# Nanobody design against a TNT 1-94 Pol polyprotein

The target is the retrovirus-related Pol polyprotein from transposon TNT 1-94 of Pentapetalae, possibly just one domain of it.

Target sequence: MRQKHQGSTKVKRAQLQALRREFELLTMKEGEKVDIFLGRALSMVNKMKSNGENMEQSMVVSKILRSLTSKYNYIVCSIEESNDLSSLTLDELHGSLLVHEQRMQEQSVEEQVLKISQDESLGQGRG

Starting nanobody, numbered sequentially rather than by an antibody scheme: QVQLVESGGGSVQAGGSLRLSCAASGSTDDIIVVGWFRQAPGKEREGVAALVVYFGRKYYANSVKGRFTVSLDNAKNTVYLQMNSLKPEDTALYYCAAGDVDDDRTTPFDVFDYWGQGTQVTVSA

Backbone model:
């Protein structure tokens, strides 16, 4: 039994090292929705746990905050200044990121409206 | 590989309800999104509902919002679509779909690699 666990432990350790590397390289993609990015991140966390990794919630929270696209820089700074990251839950982080994502979508619509109005002014220009 | 098998389709009068089920089997650990799509005769397949497995966030097409509810039972690896206040325009072949972490996905309704065979829903006036 223990001899097979030693062989199984070696395989699990090698798999865990590969998963750690993947997790360290994990970043949010351009245009990716928060739900999708967090889903990818938590899938990796669950795989690492299955291979013997013990991950504190605060480590996962910190990785997520470091891995967001630069469009989230403002909310990341705000979260870090307003919270004790050792006690921030994944649900709380998720909620804050969703609110910010909605705000960015509204701001993008406003920018397109301004561009259309500017183009109409130029095209209709004062003769 | 992931296999998806739908059930629960049938015929119902307008205003009625049906509950679709989708049993998932195989290597489901990497599935991050599950959803329901439908295709009426002569139309393109359209997204109906999606559920992101982590955090349980649900997304709906505007045409079904408030009437349909997607849910997941992780213990049974089964996705449900509760369809209430059914209308004749809901008549379609309904497909269960799943997407994994390796897909080039950015939104919940993006590319799905795994599809069921479909279950027919017919709503009479």

All structures and outcomes here are computed predictions, judged at the binding interface, rather than measurements.

## 1. Positions 30, 52 and 111

The first candidate changes the binder's D to S at position 30, V to A at 52 and V to D at 111. In the starting baseline, D30 in CDR1 forms a salt bridge with target K47, V52 in CDR2 rests against target D35, and V111 in CDR3 has no lasting contact. What do the three changes do?

Predicted affinity increases, and this candidate becomes the baseline. S30 only grazes target S43 and K47, A52 still meets D35, and D111 stays off the target. Binder R105 gains a backbone hydrogen bond to target K29. The salt bridge seems dispensable, but no single change can take the credit.

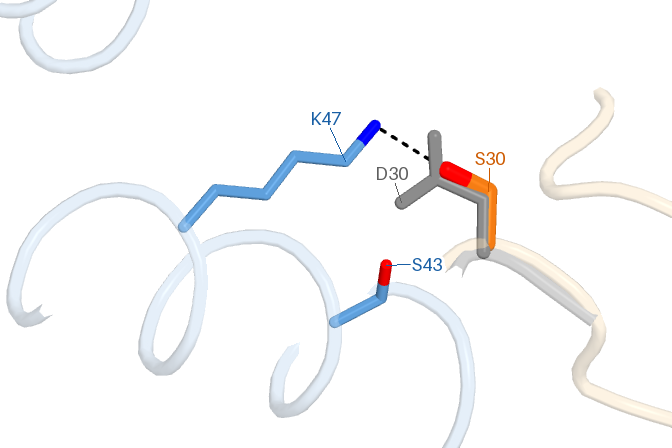
D to S at position 30 near target S43 and K47, with the old binder laid onto the new pose, the old side chain gray, the new one orange and target residues blue. Throughout, dashed lines are the polar contacts of just the one model drawn; the description keeps to bonds found in a majority of the models.

## 2. Position 59

Binder Y59 in CDR2 lies against target D35 and hydrogen-bonds to it. What follows from Y to D at position 59?

Predicted affinity decreases sharply. D59 has no stable target contact, and binder R105 and P108 lose contacts with target K29 and I36, respectively. Aspartate probably lacks the tyrosine's reach, and it offers an acidic partner another negative charge.

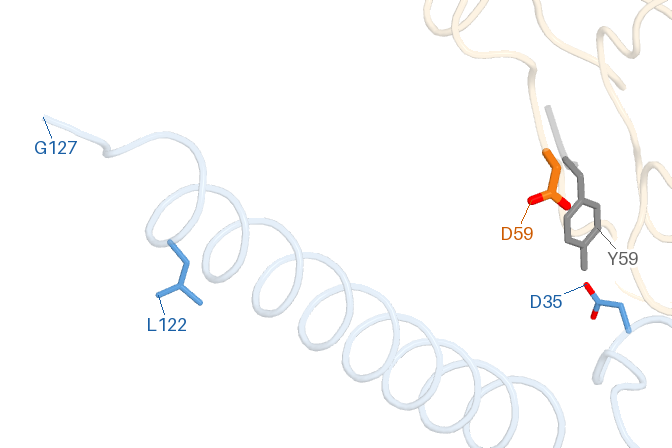
Y to D at position 59, with target D35, L122 and G127.

## 3. Positions 57 and 101

Binder R57 in CDR2 touches target D35 and L98, while V101 in CDR3 touches target R40. How does R to Y at position 57 fare together with V to T at 101?

Predicted affinity is about the same, so the baseline stays. Y57 keeps L98 and trades D35 for a hydrogen bond to target Q102. T101, similar in shape to valine, still meets R40. The gains and losses may simply balance.

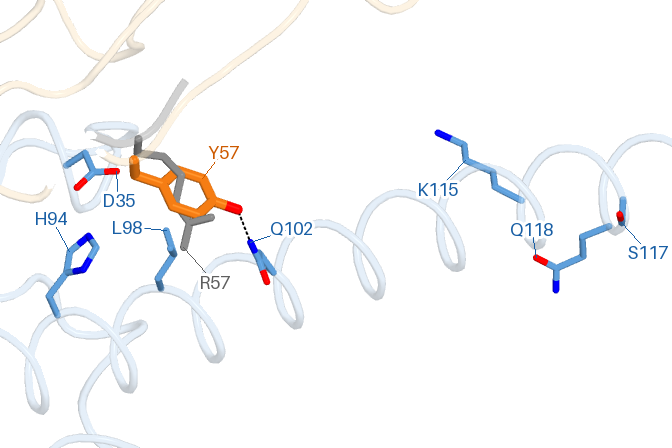
R to Y at position 57, with target residues including D35, L98 and Q102.

## 4. Position 58

Binder K58 in CDR2 makes no persistent contact with the target. Does K to H at position 58 matter?

It brings a large decrease in predicted affinity, and the binder shifts on the target. H58 has no lasting contact either, so the contacts do not explain the result. An indirect effect on its interface neighbors, R57 and Y59, is one possibility.

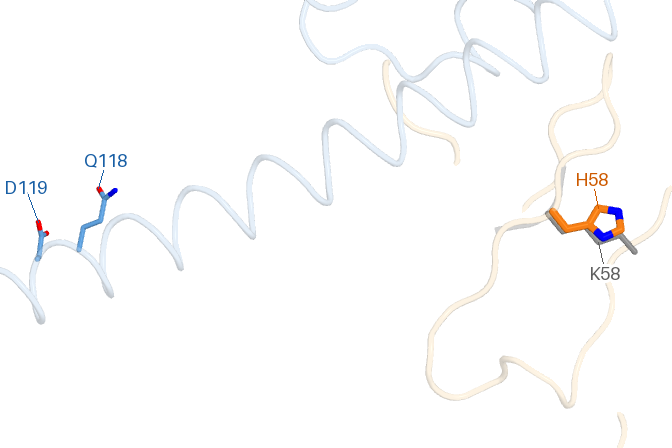
K to H at position 58, with target Q118 and D119.

## 5. Positions 55 and 103

Binder F55 in CDR2 nestles among target L38, L42, L90 and H94, and D103 in CDR3 makes a backbone hydrogen bond to target K29. What happens with F to L at position 55 and D to F at 103?

Predicted affinity decreases steeply, and the binder can no longer be placed reliably. Leucine may fill that largely hydrophobic patch less well than an aromatic ring, but the bulky F103 could also be responsible.

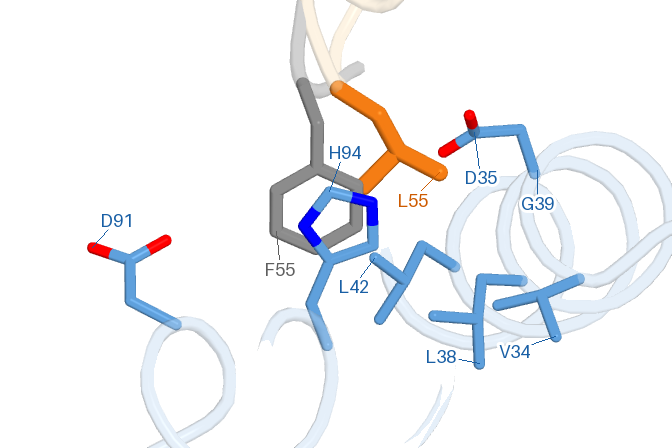
F to L at position 55, laid onto the earlier design's pose, with target residues including L38, L42 and H94.

## 6. Position 57

The baseline still has R57 against target D35 and L98. What is the effect of R to L at position 57?

The decrease in predicted affinity is large, with no dependable binding pose. Leucine might seem a match for L98, but unlike arginine and tyrosine it has no polar group, which may matter beside the charged D35.

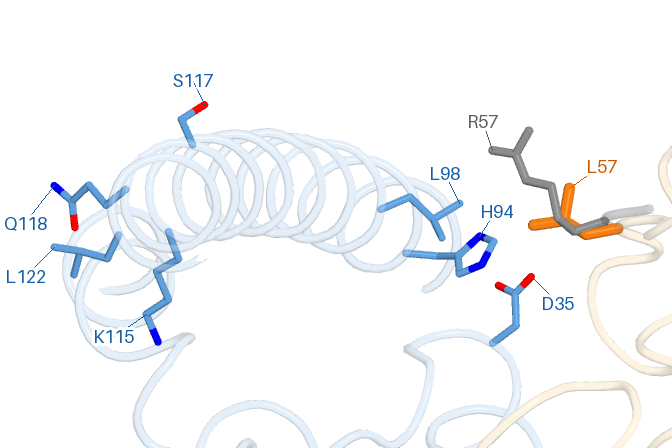
R to L at position 57, with target residues including D35, H94 and L98.

## 7. Positions 59 and 103

This candidate changes Y to R at position 59 and D to S at 103. Binder Y59 hydrogen-bonds to target D35 and lies against it, and D103 has its backbone bond to target K29. How does the pair compare?

Predicted affinity decreases greatly, and the pose moves. R59 finds no stable partner, S103 merely brushes K29, and binder R105 and T107 lose their respective contacts with target K29 and K33. The changes cannot be separated, but neither charge at 59 holds D35, suggesting that tyrosine's shape and hydroxyl are what count.

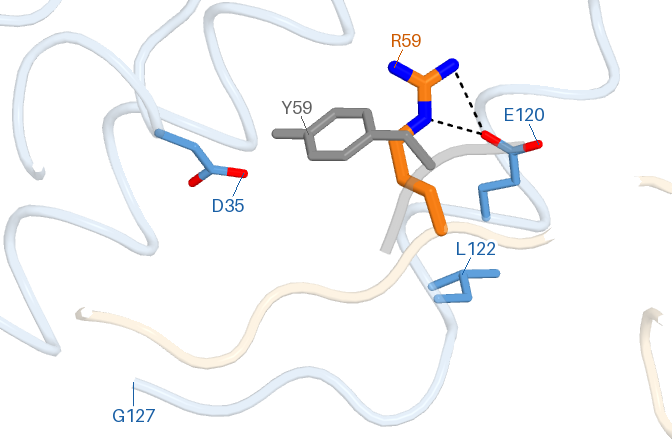
Y to R at position 59, with target D35, E120, L122 and G127.

## 8. Position 54

Binder Y54 in CDR2 covers G39, L42 and S43 on a target helix and hydrogen-bonds to target N46. What does Y to L at position 54 do?

Predicted affinity decreases by a wide margin, and the pose becomes uncertain. A flat ring probably suits the space over glycine, which has no side chain, and leucine cannot supply the bond to N46.

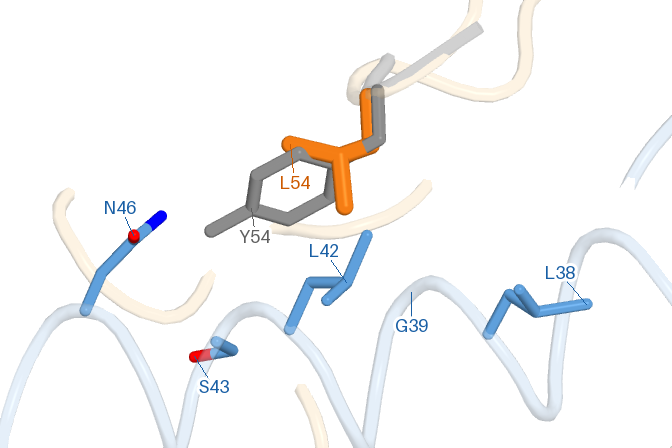
Y to L at position 54, with target L38, G39, L42, S43 and N46.

## 9. Position 105

Binder R105 in CDR3 leans on target I36 and makes a backbone hydrogen bond to target K29. What comes of R to G at position 105?

Predicted affinity hardly moves, and the baseline is kept. G105 only skims both residues. Binder V33 now meets target I36, and binder T106 exchanges target G31 for K29, so other residues seem to compensate for the missing side chain.

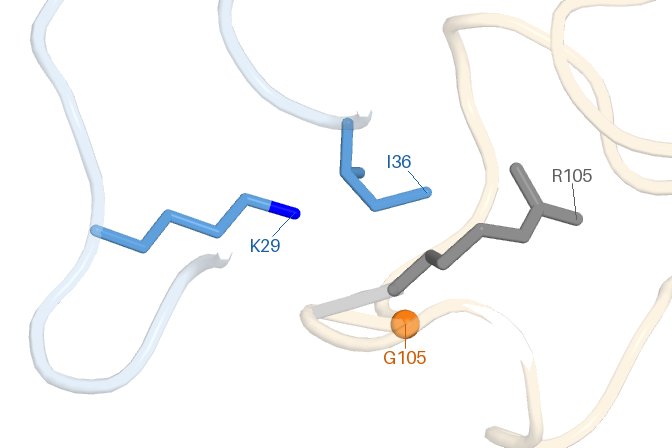
R to G at position 105, with target K29 and I36.

## 10. Position 57

Here R to Y at position 57 comes alone, replacing the arginine that touches target D35 and L98. How does it perform?

Predicted affinity is essentially unchanged, so R57 stays. Y57 holds L98, while the hydrogen bonds from binder Y54 to target N46 and binder R105 to target K29 disappear. Position 57 apparently needs no positive charge, and the threonine at 101 in candidate 3 probably had little effect.

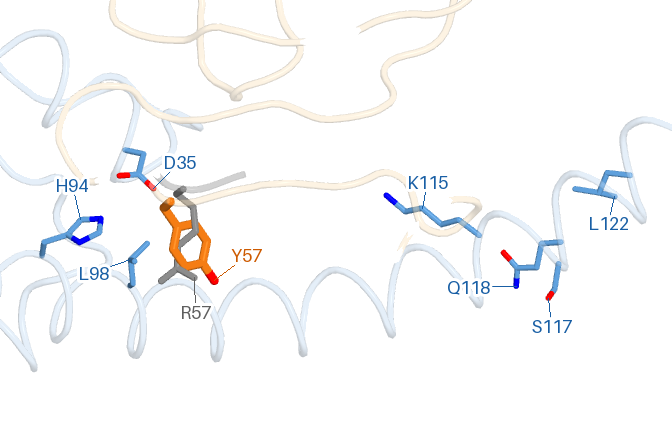
R to Y at position 57, with target residues including D35, H94 and L98.

## 11. Position 108

Binder P108 in CDR3 sits against target K33 and I36. What results from P to I at position 108?

Predicted affinity increases, making this the new baseline. I108 contacts only I36, and binder R105 loses its backbone bond to target K29. The branched hydrophobic side chain may fit I36 better, or removing proline may let the loop settle differently.

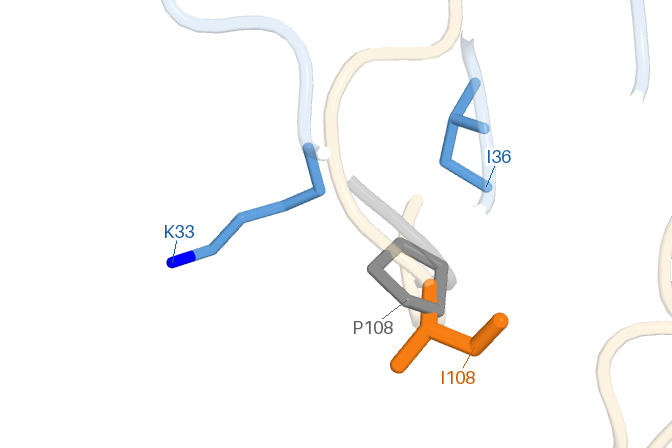
P to I at position 108, with target K33 and I36.

## 12. Position 99

Binder G99 in CDR3 has no regular target contact. How does G to L at position 99 affect the design?

Predicted affinity stays level, and the change is not kept. L99 just reaches target I36. Binder I32 gains target I36, binder V101 gains target S43, and binder D104 forms a salt bridge with target K29. However, binder R105 and T106 let go of target I36 and G31, so the contacts seem reshuffled to no net benefit.

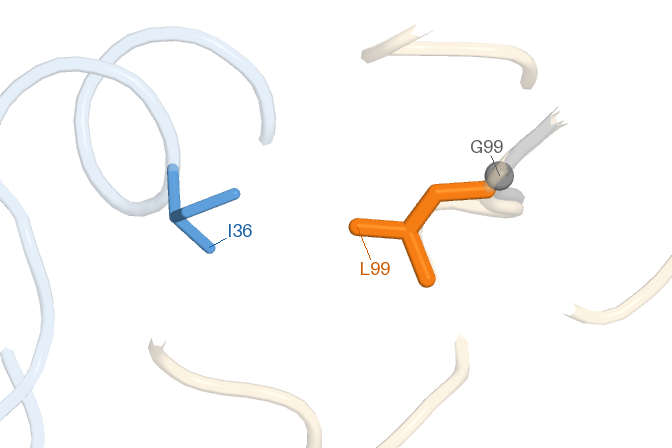
G to L at position 99, with target I36.

## 13. Positions 55 and 107

Binder F55 occupies the patch of target L38, L42, L90 and H94, and T107 in CDR3 touches target K33. What about F to N at position 55 with T to S at 107?

A large decrease in predicted affinity follows, without a trustworthy pose. Small, polar asparagine is a poor match for three leucines and is the likelier cause, although the loss of threonine's methyl group is not tested separately.

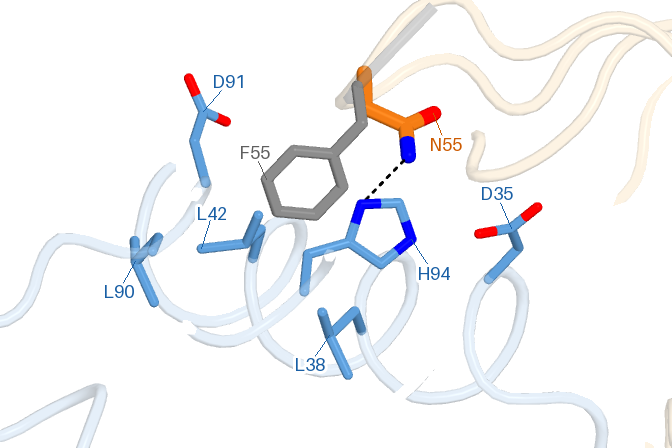
F to N at position 55, with target residues including L38, L42, L90 and H94.

## 14. Positions 32 and 104

Binder I32 in CDR1 lies over target G39, while D104 in CDR3 lightly touches target K29. Where do I to D at position 32 and D to G at 104 lead?

Predicted affinity decreases heavily, and the binder's placement is unclear. Burying a charge against the helix at G39 may be costly, and glycine may loosen CDR3. Either could account for the result.

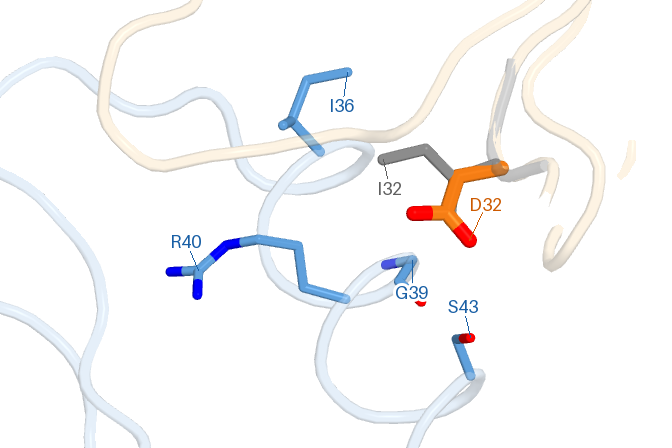
I to D at position 32, laid onto the earlier design's pose, with target I36, G39, R40 and S43.

## 15. Positions 52, 107 and 108

This candidate changes A to H at position 52, T to E at 107 and I to P at 108. The old residues touch target D35, K33 and I36, respectively. What is their combined effect?

Predicted affinity decreases drastically, and no convincing pose emerges. Restoring proline undoes an earlier gain, but earlier baselines bind with it in the predictions. Histidine crowding D35, or glutamate disturbing the loop, is therefore a plausible further cause.

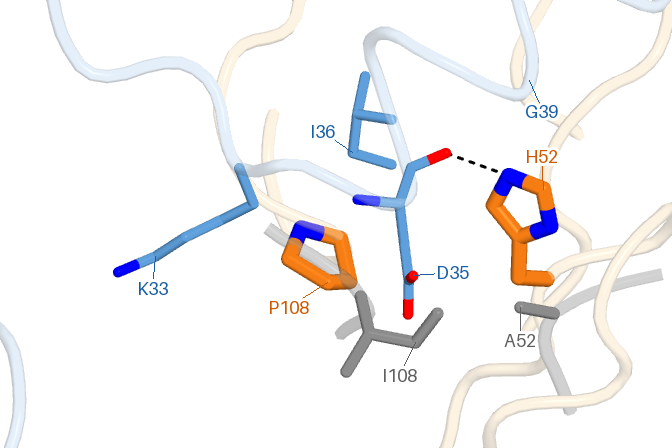
A to H at position 52 and I to P at 108, with target K33, D35, I36 and G39.

## 16. Positions 57 and 101

Binder R57 touches target D35 and L98, and V101 touches target R40. What happens with R to T at position 57 and V to A at 101?

Predicted affinity increases, and both changes enter the baseline. T57 hydrogen-bonds to target D35 and H94, while A101 only grazes target R40 and S43. Binder I32 gains target I36, binder D104 forms a salt bridge with target K29, and binder T106 swaps target G31 for K29. Threonine's hydroxyl fits the idea that 57 needs a polar group, though the smaller A101 may also contribute.

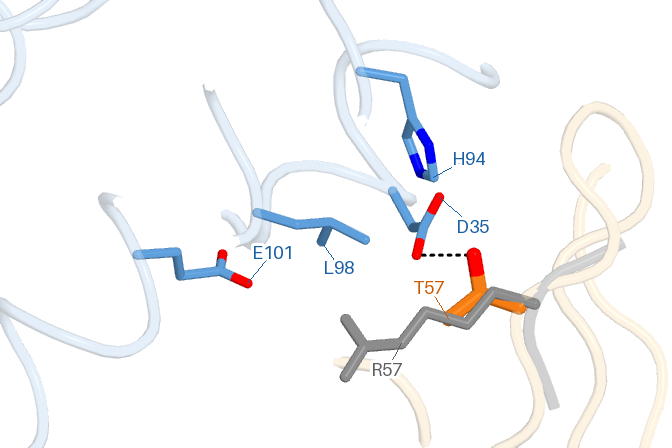
R to T at position 57, with target D35, H94, L98 and E101.

## 17. Position 102

Binder D102 in CDR3 makes only faint contact with target K47. How does D to Y at position 102 turn out?

There is no appreciable change in predicted affinity, so D102 remains. Y102 hydrogen-bonds to K47, and binder A101 settles against target R40. A bond to a flexible lysine may add little over that lysine's bonds to water.

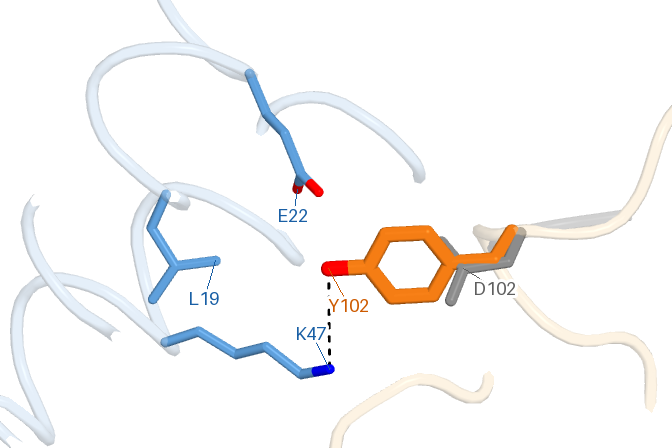
D to Y at position 102, with target L19, E22 and K47.

## 18. Positions 102, 105 and 112

Three CDR3 changes come together: D to Y at position 102, R to S at 105 and F to H at 112. Binder D102 brushes target K47, R105 rests on target I36, and F112 has no lasting target contact. How does this candidate fare?

Predicted affinity decreases, and the pose shifts. Y102 now lies against target L19, E22 and M44, S105 just reaches target K29, and H112 stays clear. Binder I32 moves from target I36 to R40 as binder V33 picks up I36, and binder F55 gains target D35 but loses L42 and L90. That partial exit from the hydrophobic patch may explain the loss. Tyrosine at 102 and glycine at 105 were each tolerated alone, which casts suspicion on H112 or the combination.

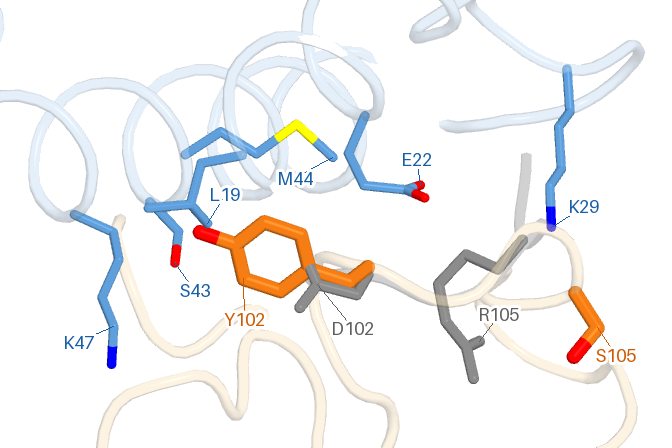
D to Y at position 102 and R to S at 105, with the old binder laid onto the new pose and target residues including L19, E22, K29 and M44.

## The resulting design

Candidate 16 is the best overall, with a confidently modelled interface and a large increase in predicted affinity over the start. It carries S30, A52, T57, A101, I108 and D111.

Final sequence: QVQLVESGGGSVQAGGSLRLSCAASGSTDSIIVVGWFRQAPGKEREGVAALAVYFGTKYYANSVKGRFTVSLDNAKNTVYLQMNSLKPEDTALYYCAAGDADDDRTTIFDDFDYWGQGTQVTVSA

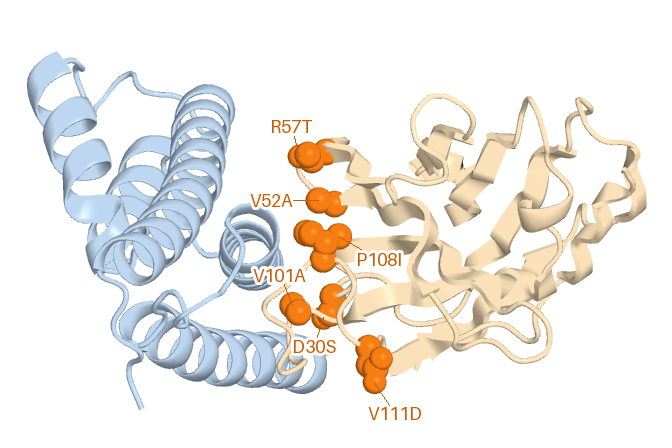
The whole final complex, with the target pale blue, the binder pale orange and the side chains that differ from the start as orange spheres.

## What this target wants

The predictions favor a CDR2 with three aromatic residues: Y54 over target G39, L42 and S43 and bonded to N46, F55 among target L38, L42, L90 and H94, and Y59 bonded to target D35. The evidence is direct for 54 and 59, whereas 55 only changes alongside other positions. Near target D35, the best design uses a small residue at 52 and a short hydrogen-bonding one at 57.

Around target I36, the predictions favor hydrophobic side chains, with isoleucine at binder positions 32 and 108. CDR3 also holds the target's K29 to K33 loop through D104's salt bridge, T106's backbone hydrogen bond and T107's contact with K33. Binder S30 hydrogen-bonds to target K47, and positions 99, 102 and 105 each tolerate the single change tried.

The predictions argue against leucine at 54 or 57, a charged residue at 59 and histidine at 58. Less certainly, they disfavor replacing F55, a charge at 32 and bulk at 52. New peripheral contacts appear to be worth little, especially if they draw CDR2 out of place.